Biochemist: How does a binder grip a surface where a few hydrophobic side chains lie among many charged ones? That is the problem at this largely helical site on a DUF3562 domain-containing protein from Microbacterium.

The target sequence is: MSEDKVADEAKAIVEITERLRERFPDASPQSVADAVEAARASFSESKVRDFIPVLIERDAKQRLKAARSQ

The starting nanobody, numbered sequentially rather than by an antibody scheme, is: EVQLVESGGGLVQPGGSLRLSCAASGFTFSSYDMSWVRQAPGKGLEWIGRISPGGSTDYNPSLKSLVTISRDNSKNTLYLQMNSLRAEDTATYYCAKLERHEFSRGRTLYTAPYWGQGTTVTVSS

Here is the predicted structure of the unmutated complex.
Amino acid sequence: MSEDKVADEAKAIVEITERLRERFPDASPQSVADAVEAARASFSESKVRDFIPVLIERDAKQRLKAARSQ
Amino acid sequence: EVQLVESGGGLVQPGGSLRLSCAASGFTFSSYDMSWVRQAPGKGLEWIGRISPGGSTDYNPSLKSLVTISRDNSKNTLYLQMNSLRAEDTATYYCAKLERHEFSRGRTLYTAPYWGQGTTVTVSS
């Protein structure tokens, strides 16, 4: 993946993280960041990169919901 | 508020076909890219495809032969047609409202802040 595409994905990750912090205000900022990073890592080998942020946001949200239930 | 409601899921035999619908409200549906995503039990999310406001489509290459995405902007409804279904197509199917991010040199990425609750498709004999 090119450096330009890596930078573009990183910008989308920031936006996702901010939205998830708004949705999960009782979660610590670190726990949101951890969920986003875990989601990002789980799609590292996907070939459909233009849509990876779509998948990252949903997966991270699922992780945060699961942690809330604990 | 943005709402997306999927419907049309259910039990279908292998080799069968099914059309899913996604009813959209709370935003100008005709102005936004839309997407379908699925998740098989115990598996990760899998992107199916995208449709532009004007009807142009882009598909996950691994699913392209199975699926057709369409939309009816006058009814605020997104559709997913699935054919020749197999047991591995058993999943929860979600529609999502896309946000388009354009970068220099025409690069595009998508995010999806709004998703439906999903409709479940079970492919079983």

Structural biologist: It has to cover the greasy groups while accommodating the charges around them. All structures and binding effects here are computed, not measured.

Biochemist: If the binder carries A112P in CDR3, does binding get stronger?

Structural biologist: No, it is predicted to weaken greatly. Ala112 rests on target Val54, whereas the proline design has no reliable placement. Proline may impose a backbone shape that the loop cannot accommodate.

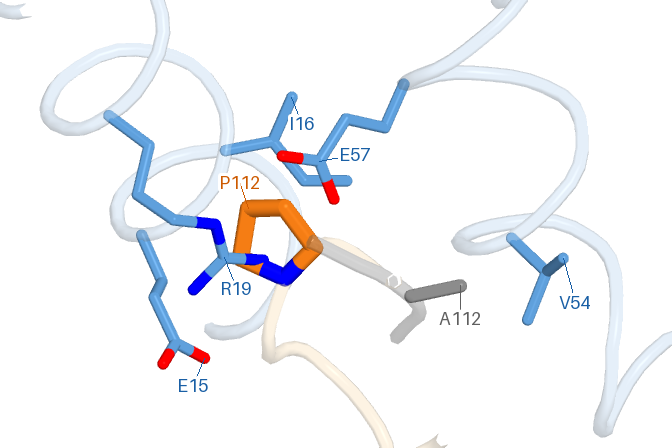
A112P laid onto the parent's pose, with the old side chain gray, the new one orange and target residues, including Arg19 and Val54, blue. In every panel, a dashed line is a polar contact in that particular model; only those that persist from model to model count as bonds in the text.

Biochemist: Is Y114Q likely to hurt the interaction?

Structural biologist: No, it should help, and this design becomes the parent for further substitutions. Neither tyrosine nor glutamine at this CDR3 position touches the target steadily, so contacts don't explain the gain.

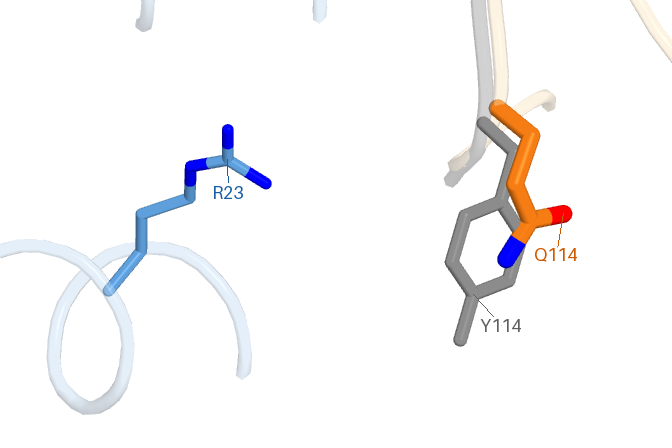
Y114Q with target Arg23.

Biochemist: Tell me whether L109A affects binding.

Structural biologist: It seems to: predicted binding weakens sharply. Leu109 in CDR3 lies against target Asp8, Glu9 and Asp50, and with alanine the binder's position becomes uncertain. A methyl group is probably too small to fill that space.

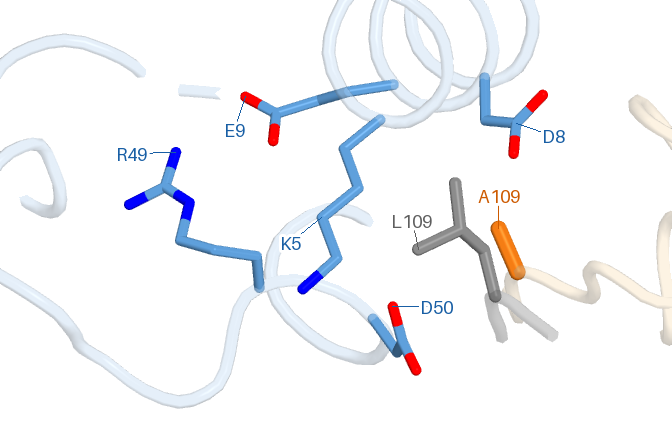
L109A with target Asp8, Glu9 and Asp50.

Biochemist: Would D58N in CDR2 strengthen binding?

Structural biologist: Yes, it is predicted to, so it joins Y114Q in the parent. Neither residue makes a lasting target contact, though binder Phe103 now reaches target Lys11. Removing a negative charge may suit this acidic target, but the cause is unclear.

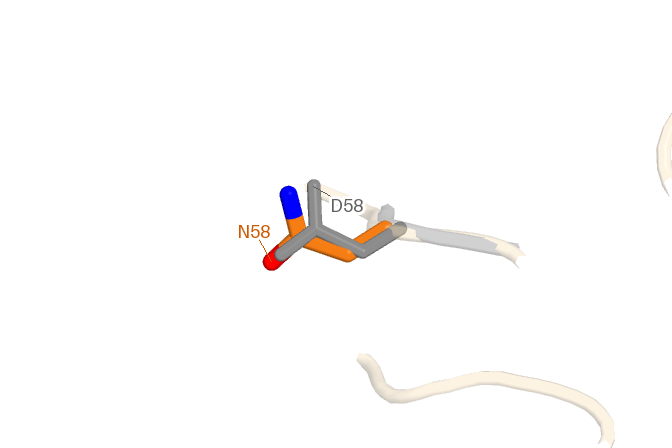
D58N, with no target residue close enough to draw.

Biochemist: Could R107T in CDR3 hurt the interaction?

Structural biologist: Yes, the prediction is that it does. Arg107 leans on target Asp4 and forms a salt bridge with it. Threonine touches target Asp8 instead, but has no charge to pair with either carboxylate.

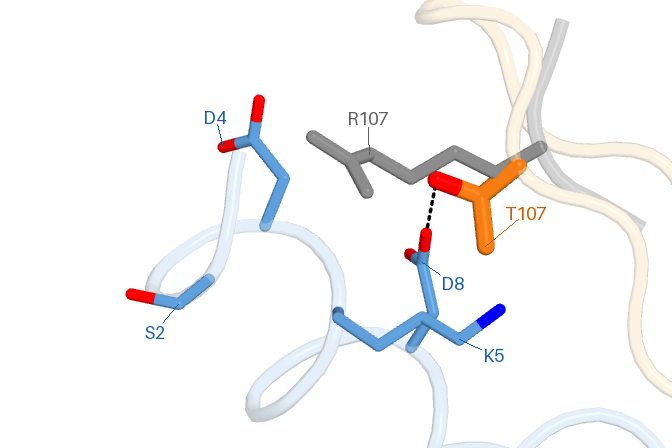
R107T with target Asp4 and Asp8.

Biochemist: Does R107F affect binding?

Structural biologist: Yes, modelled binding is much weaker. The ring meets target Lys5 and Asp8, and binder Tyr94 gains contact with target Arg58. Apparently that packing cannot replace the salt bridge to target Asp4.

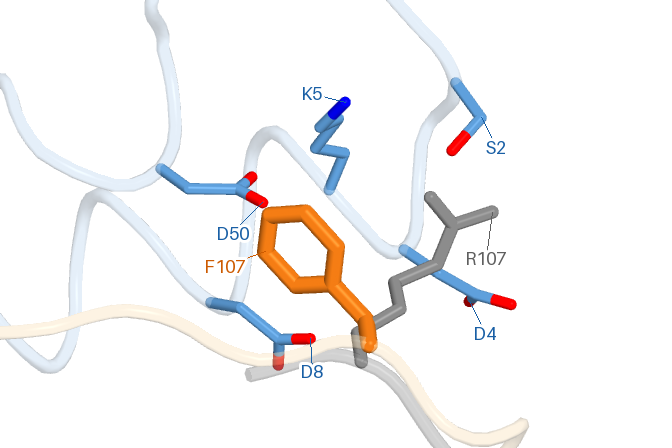
R107F with target Asp4, Lys5 and Asp8.

Biochemist: With S35L + P113A, does binding get stronger?

Structural biologist: Yes, much stronger in the prediction, and both enter the parent. In CDR1, Ser35 has no steady partner, while leucine reaches target Phe51 and Val54. In CDR3, Pro113 rests on target Arg19, which alanine only grazes. Binder Tyr110 also gains packing against target Asp50, and binder His101 loses its hydrogen bond to target Glu15. Better hydrophobic burial is a plausible reason, but neither substitution can be credited alone.

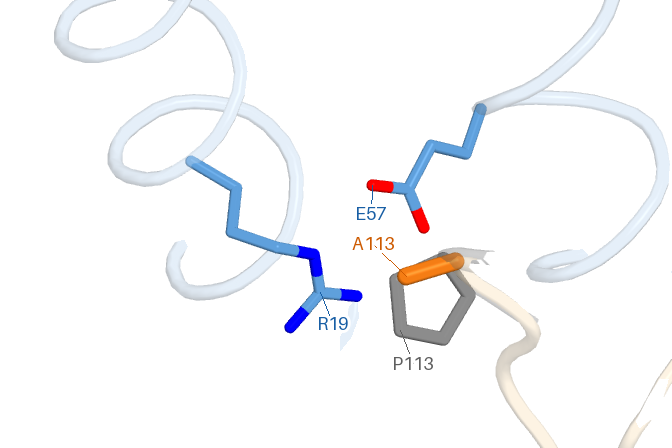
P113A with target Arg19 and Glu57.

Biochemist: Is R107Y likely to harm this new parent?

Structural biologist: Yes, binding is expected to weaken. Here Arg107 lies along target Asp4 and Lys5 and forms its salt bridge with target Asp8. Tyrosine preserves the packing but not the ion pair, which probably accounts for the loss.

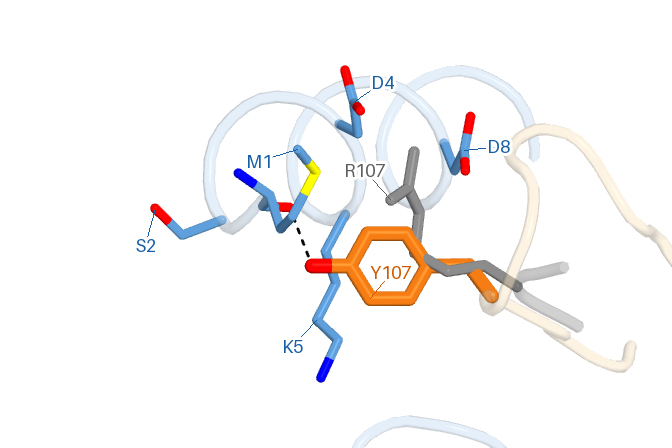
R107Y with target Asp4, Lys5 and Asp8.

Biochemist: Tell me whether A112K changes binding.

Structural biologist: It doesn't appear to in the prediction. Lysine trades alanine's contact with target Val54 for one with target Arg19, putting like charges together. Binder Leu35 also loses target Val54, but binder Leu98 picks it up, binder Thr111 meets target Ala12, and binder Arg50 pairs with target Asp50. These changes may cancel, and the parent keeps alanine.

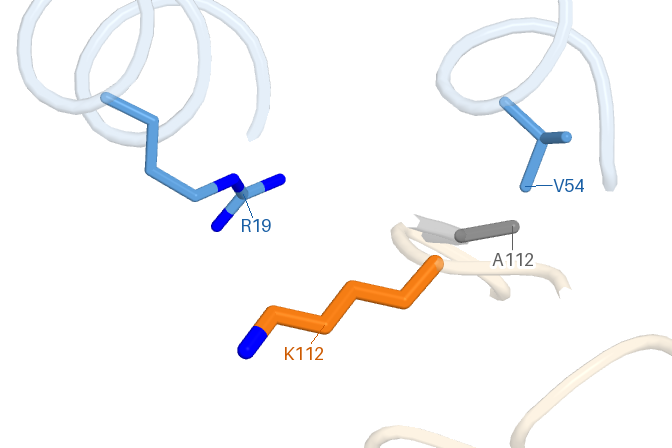
A112K with target Arg19 and Val54.

Biochemist: Would L98V in CDR3 make binding stronger?

Structural biologist: No, it is predicted to make it far weaker. Leu98 sits against target Phe51, while the shorter valine meets target Val54 instead. Reaching the aromatic ring seems to matter more than simply being hydrophobic.

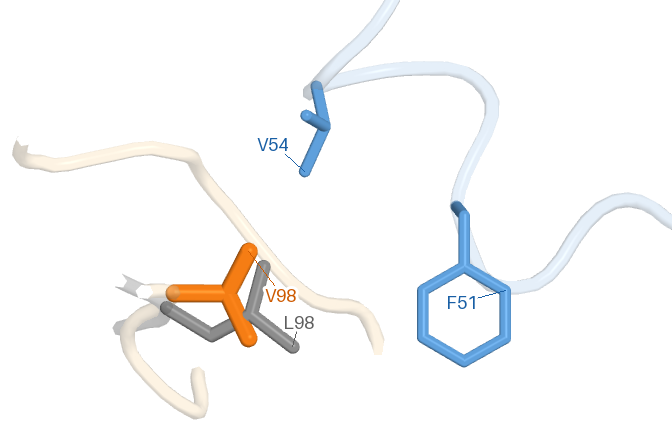
L98V with target Phe51 and Val54.

Biochemist: Should I expect L109Y to hurt?

Structural biologist: Yes, computed binding weakens. Tyrosine hydrogen-bonds to target Glu15 but gives up leucine's packing against target Asp8, Glu9 and Asp50. The binder also loses Leu35's contact with target Val54, Gln39's hydrogen bond to target Gln62 and Tyr110's backbone bond to target Asp50. The larger ring probably fits poorly and unsettles the interface.

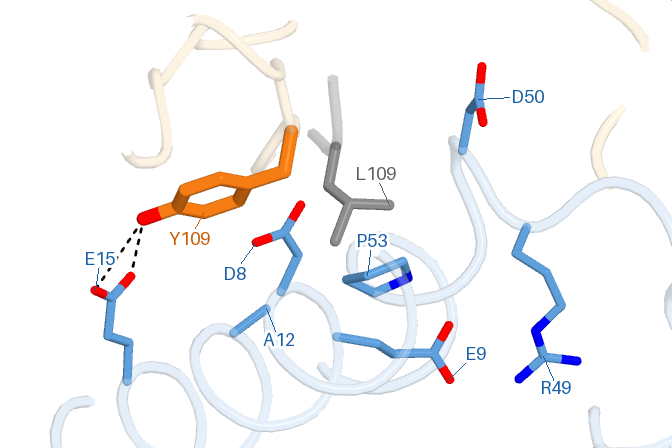
L109Y with target Asp8, Glu9, Glu15 and Asp50.

Biochemist: Does Y110W, next along the loop, affect binding?

Structural biologist: It seems to: predicted binding falls. Tryptophan still covers target Asp50 and Phe51, but the backbone-to-backbone hydrogen bond with that aspartate disappears. Binder Arg107 loses its bridge to target Asp8, although binder His101 regains target Glu15. The extra bulk may nudge the loop out of alignment.

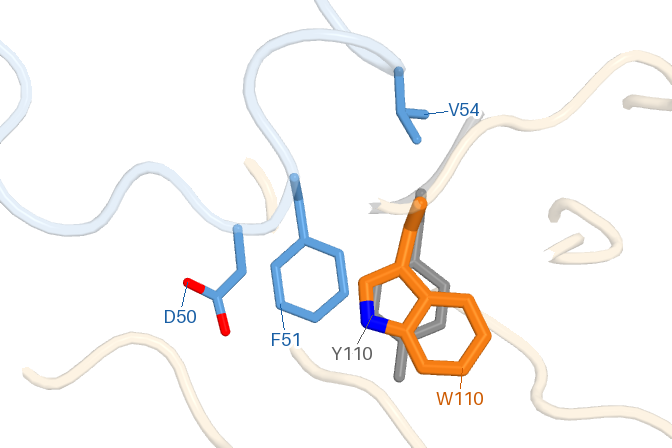
Y110W with target Asp50, Phe51 and Val54.

Biochemist: If the binder carries L98Q, does it hold more tightly?

Structural biologist: No, it is expected to bind far less well. Unlike leucine, glutamine only brushes target Phe51, and it scarcely reaches target Val54. Binder Leu35, Gln39 and Arg107 lose contacts with target Val54, Gln62 and Asp4, respectively. As with valine, the likely problem is poor packing on the ring, here with a polar amide beside a hydrophobic patch.

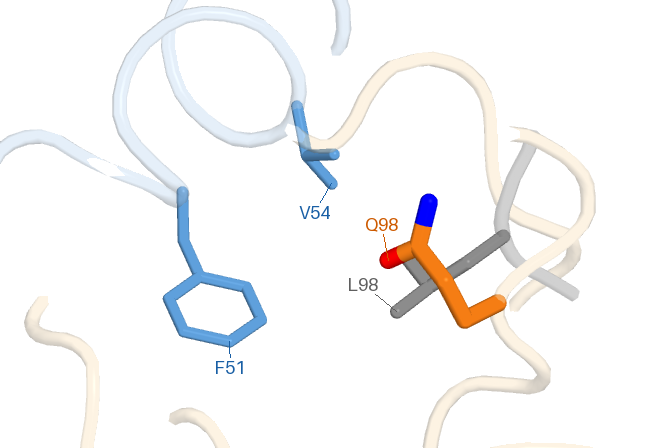
L98Q with target Phe51 and Val54.

Biochemist: Is S56D in CDR2 likely to do harm?

Structural biologist: No, the modelled interaction stays about the same. Neither serine nor aspartate engages the target consistently, and the parent retains serine.

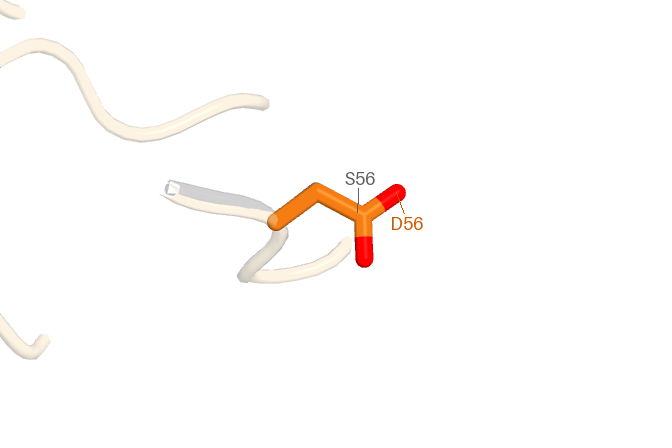
S56D, with no target residue near enough to show.

Biochemist: Tell me whether R105S + T108R in CDR3 affects binding.

Structural biologist: It is predicted to weaken it. Arg105's salt bridge to target Asp4 gives way to a serine hydrogen bond with target Asp8, while position 108 hardly touches target Asp50 either way. Binder Arg107 loses its contacts with target Asp4 and Asp8, though binder His101 bonds to target Glu15 again. Net charge is unchanged, suggesting that placement matters, but the two effects cannot be separated.

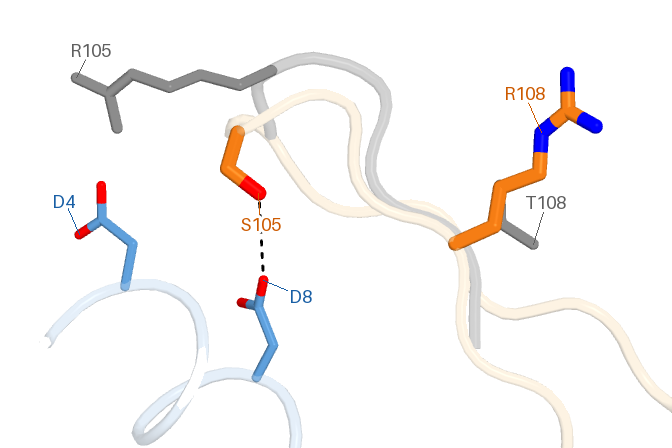
R105S + T108R with target Asp4 and Asp8.

Biochemist: Would T108I strengthen binding?

Structural biologist: No, predicted binding is about the same, so threonine stays. Both side chains merely skim target Asp50, apparently leaving isoleucine little to bury.

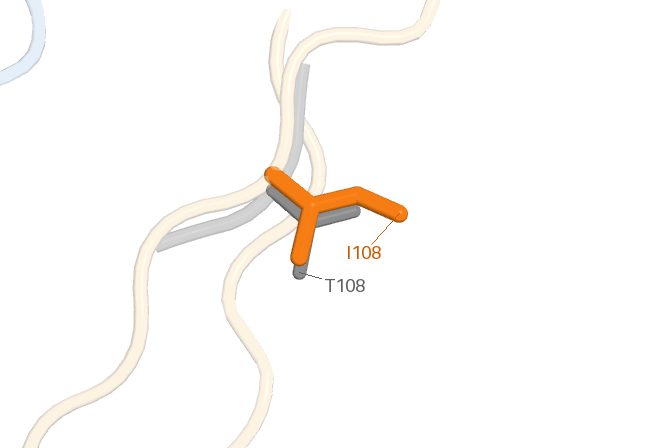
T108I, with no target residue within drawing distance.

Biochemist: Could R107K + T111P hurt the interaction?

Structural biologist: Yes, it is expected to. The binder shifts, and lysine pairs with target Glu18 instead of Asp8. Thr111 in CDR3 rests on target Ile16, whereas proline only grazes target Arg19 and Val54. Binder Trp47, Asn60 and Tyr110 gain contacts as Leu35, Gln39 and Phe103 lose some. This design alone cannot assign the loss to either substitution.

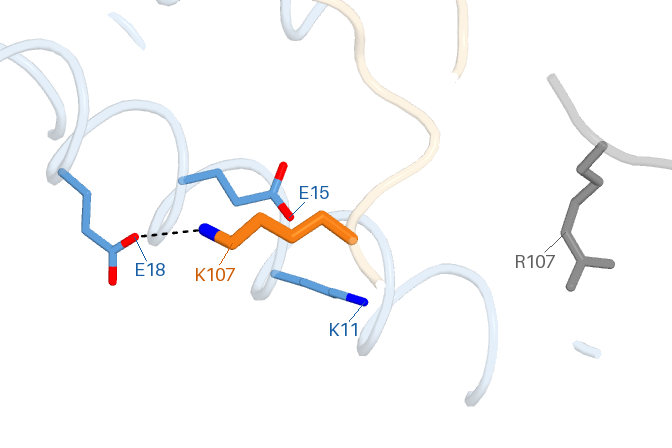
R107K with target Lys11, Glu15 and Glu18, the old binder laid onto the new pose.

Biochemist: Does R107K alone affect binding?

Structural biologist: Yes, predicted binding weakens. Lysine keeps the charge but makes only glancing contact with target Ser2, Lys5 and Asp8, losing arginine's packing and salt bridge. The position seems to need the reach and hydrogen-bonding geometry of the guanidinium group.

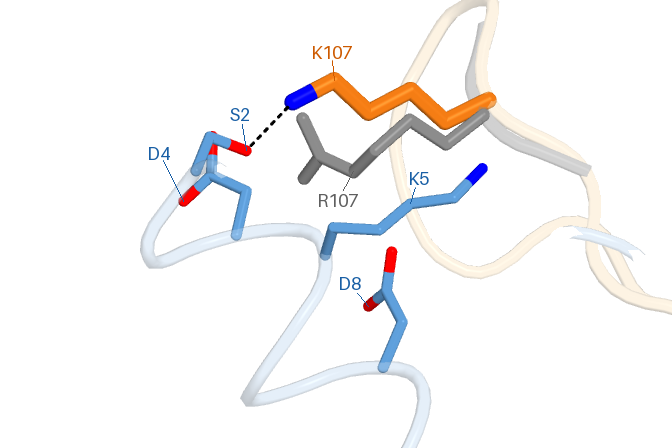
R107K with target Ser2, Asp4, Lys5 and Asp8.

Biochemist: Which design is best overall?

Structural biologist: The one carrying S35L + D58N + P113A + Y114Q. It is predicted to bind far better than the start, with a confidently modelled interface.

Its sequence is: EVQLVESGGGLVQPGGSLRLSCAASGFTFSSYDMLWVRQAPGKGLEWIGRISPGGSTNYNPSLKSLVTISRDNSKNTLYLQMNSLRAEDTATYYCAKLERHEFSRGRTLYTAAQWGQGTTVTVSS

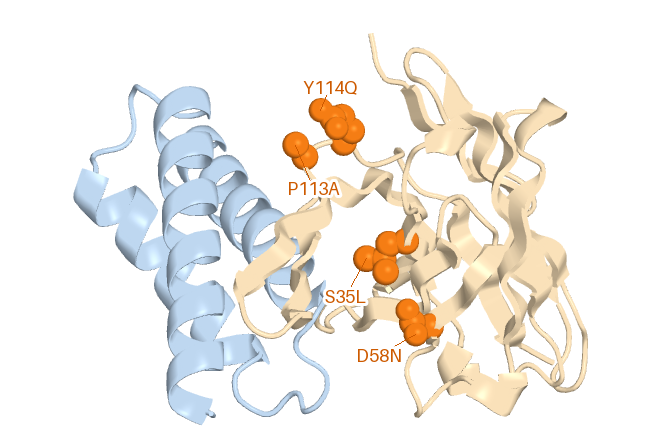
The final complex, with the target pale blue, the binder pale orange and side chains that differ from the start as orange spheres.

Biochemist: So what does this target want from a binder?

Structural biologist: The predictions favor hydrophobic cover for target Phe51, Val54 and Leu55. The binder supplies Leu98 and Leu35, the latter favored together with Ala113, alongside Ala112 and framework Val37, Trp47 and Trp115. Binder Leu45 and Gln39 extend the interface to target Arg58, Asp59 and Gln62, although these framework positions are untested.

At the target's acidic Asp4 and Asp8, they favor binder Arg107 and, less certainly, Arg105. Nearby, the binder does best with leucine's intermediate size at 109 and with tyrosine at 110, which preserves the backbone bond to target Asp50. Binder Asn58 and Gln114 are favored without steady contacts, while positions 56 and 108 tolerate the single substitutions tried.

The predictions argue against proline at binder position 112, a shorter or polar residue at 98, alanine or tyrosine at 109, a bulkier ring at 110, and replacing Arg107, even with lysine.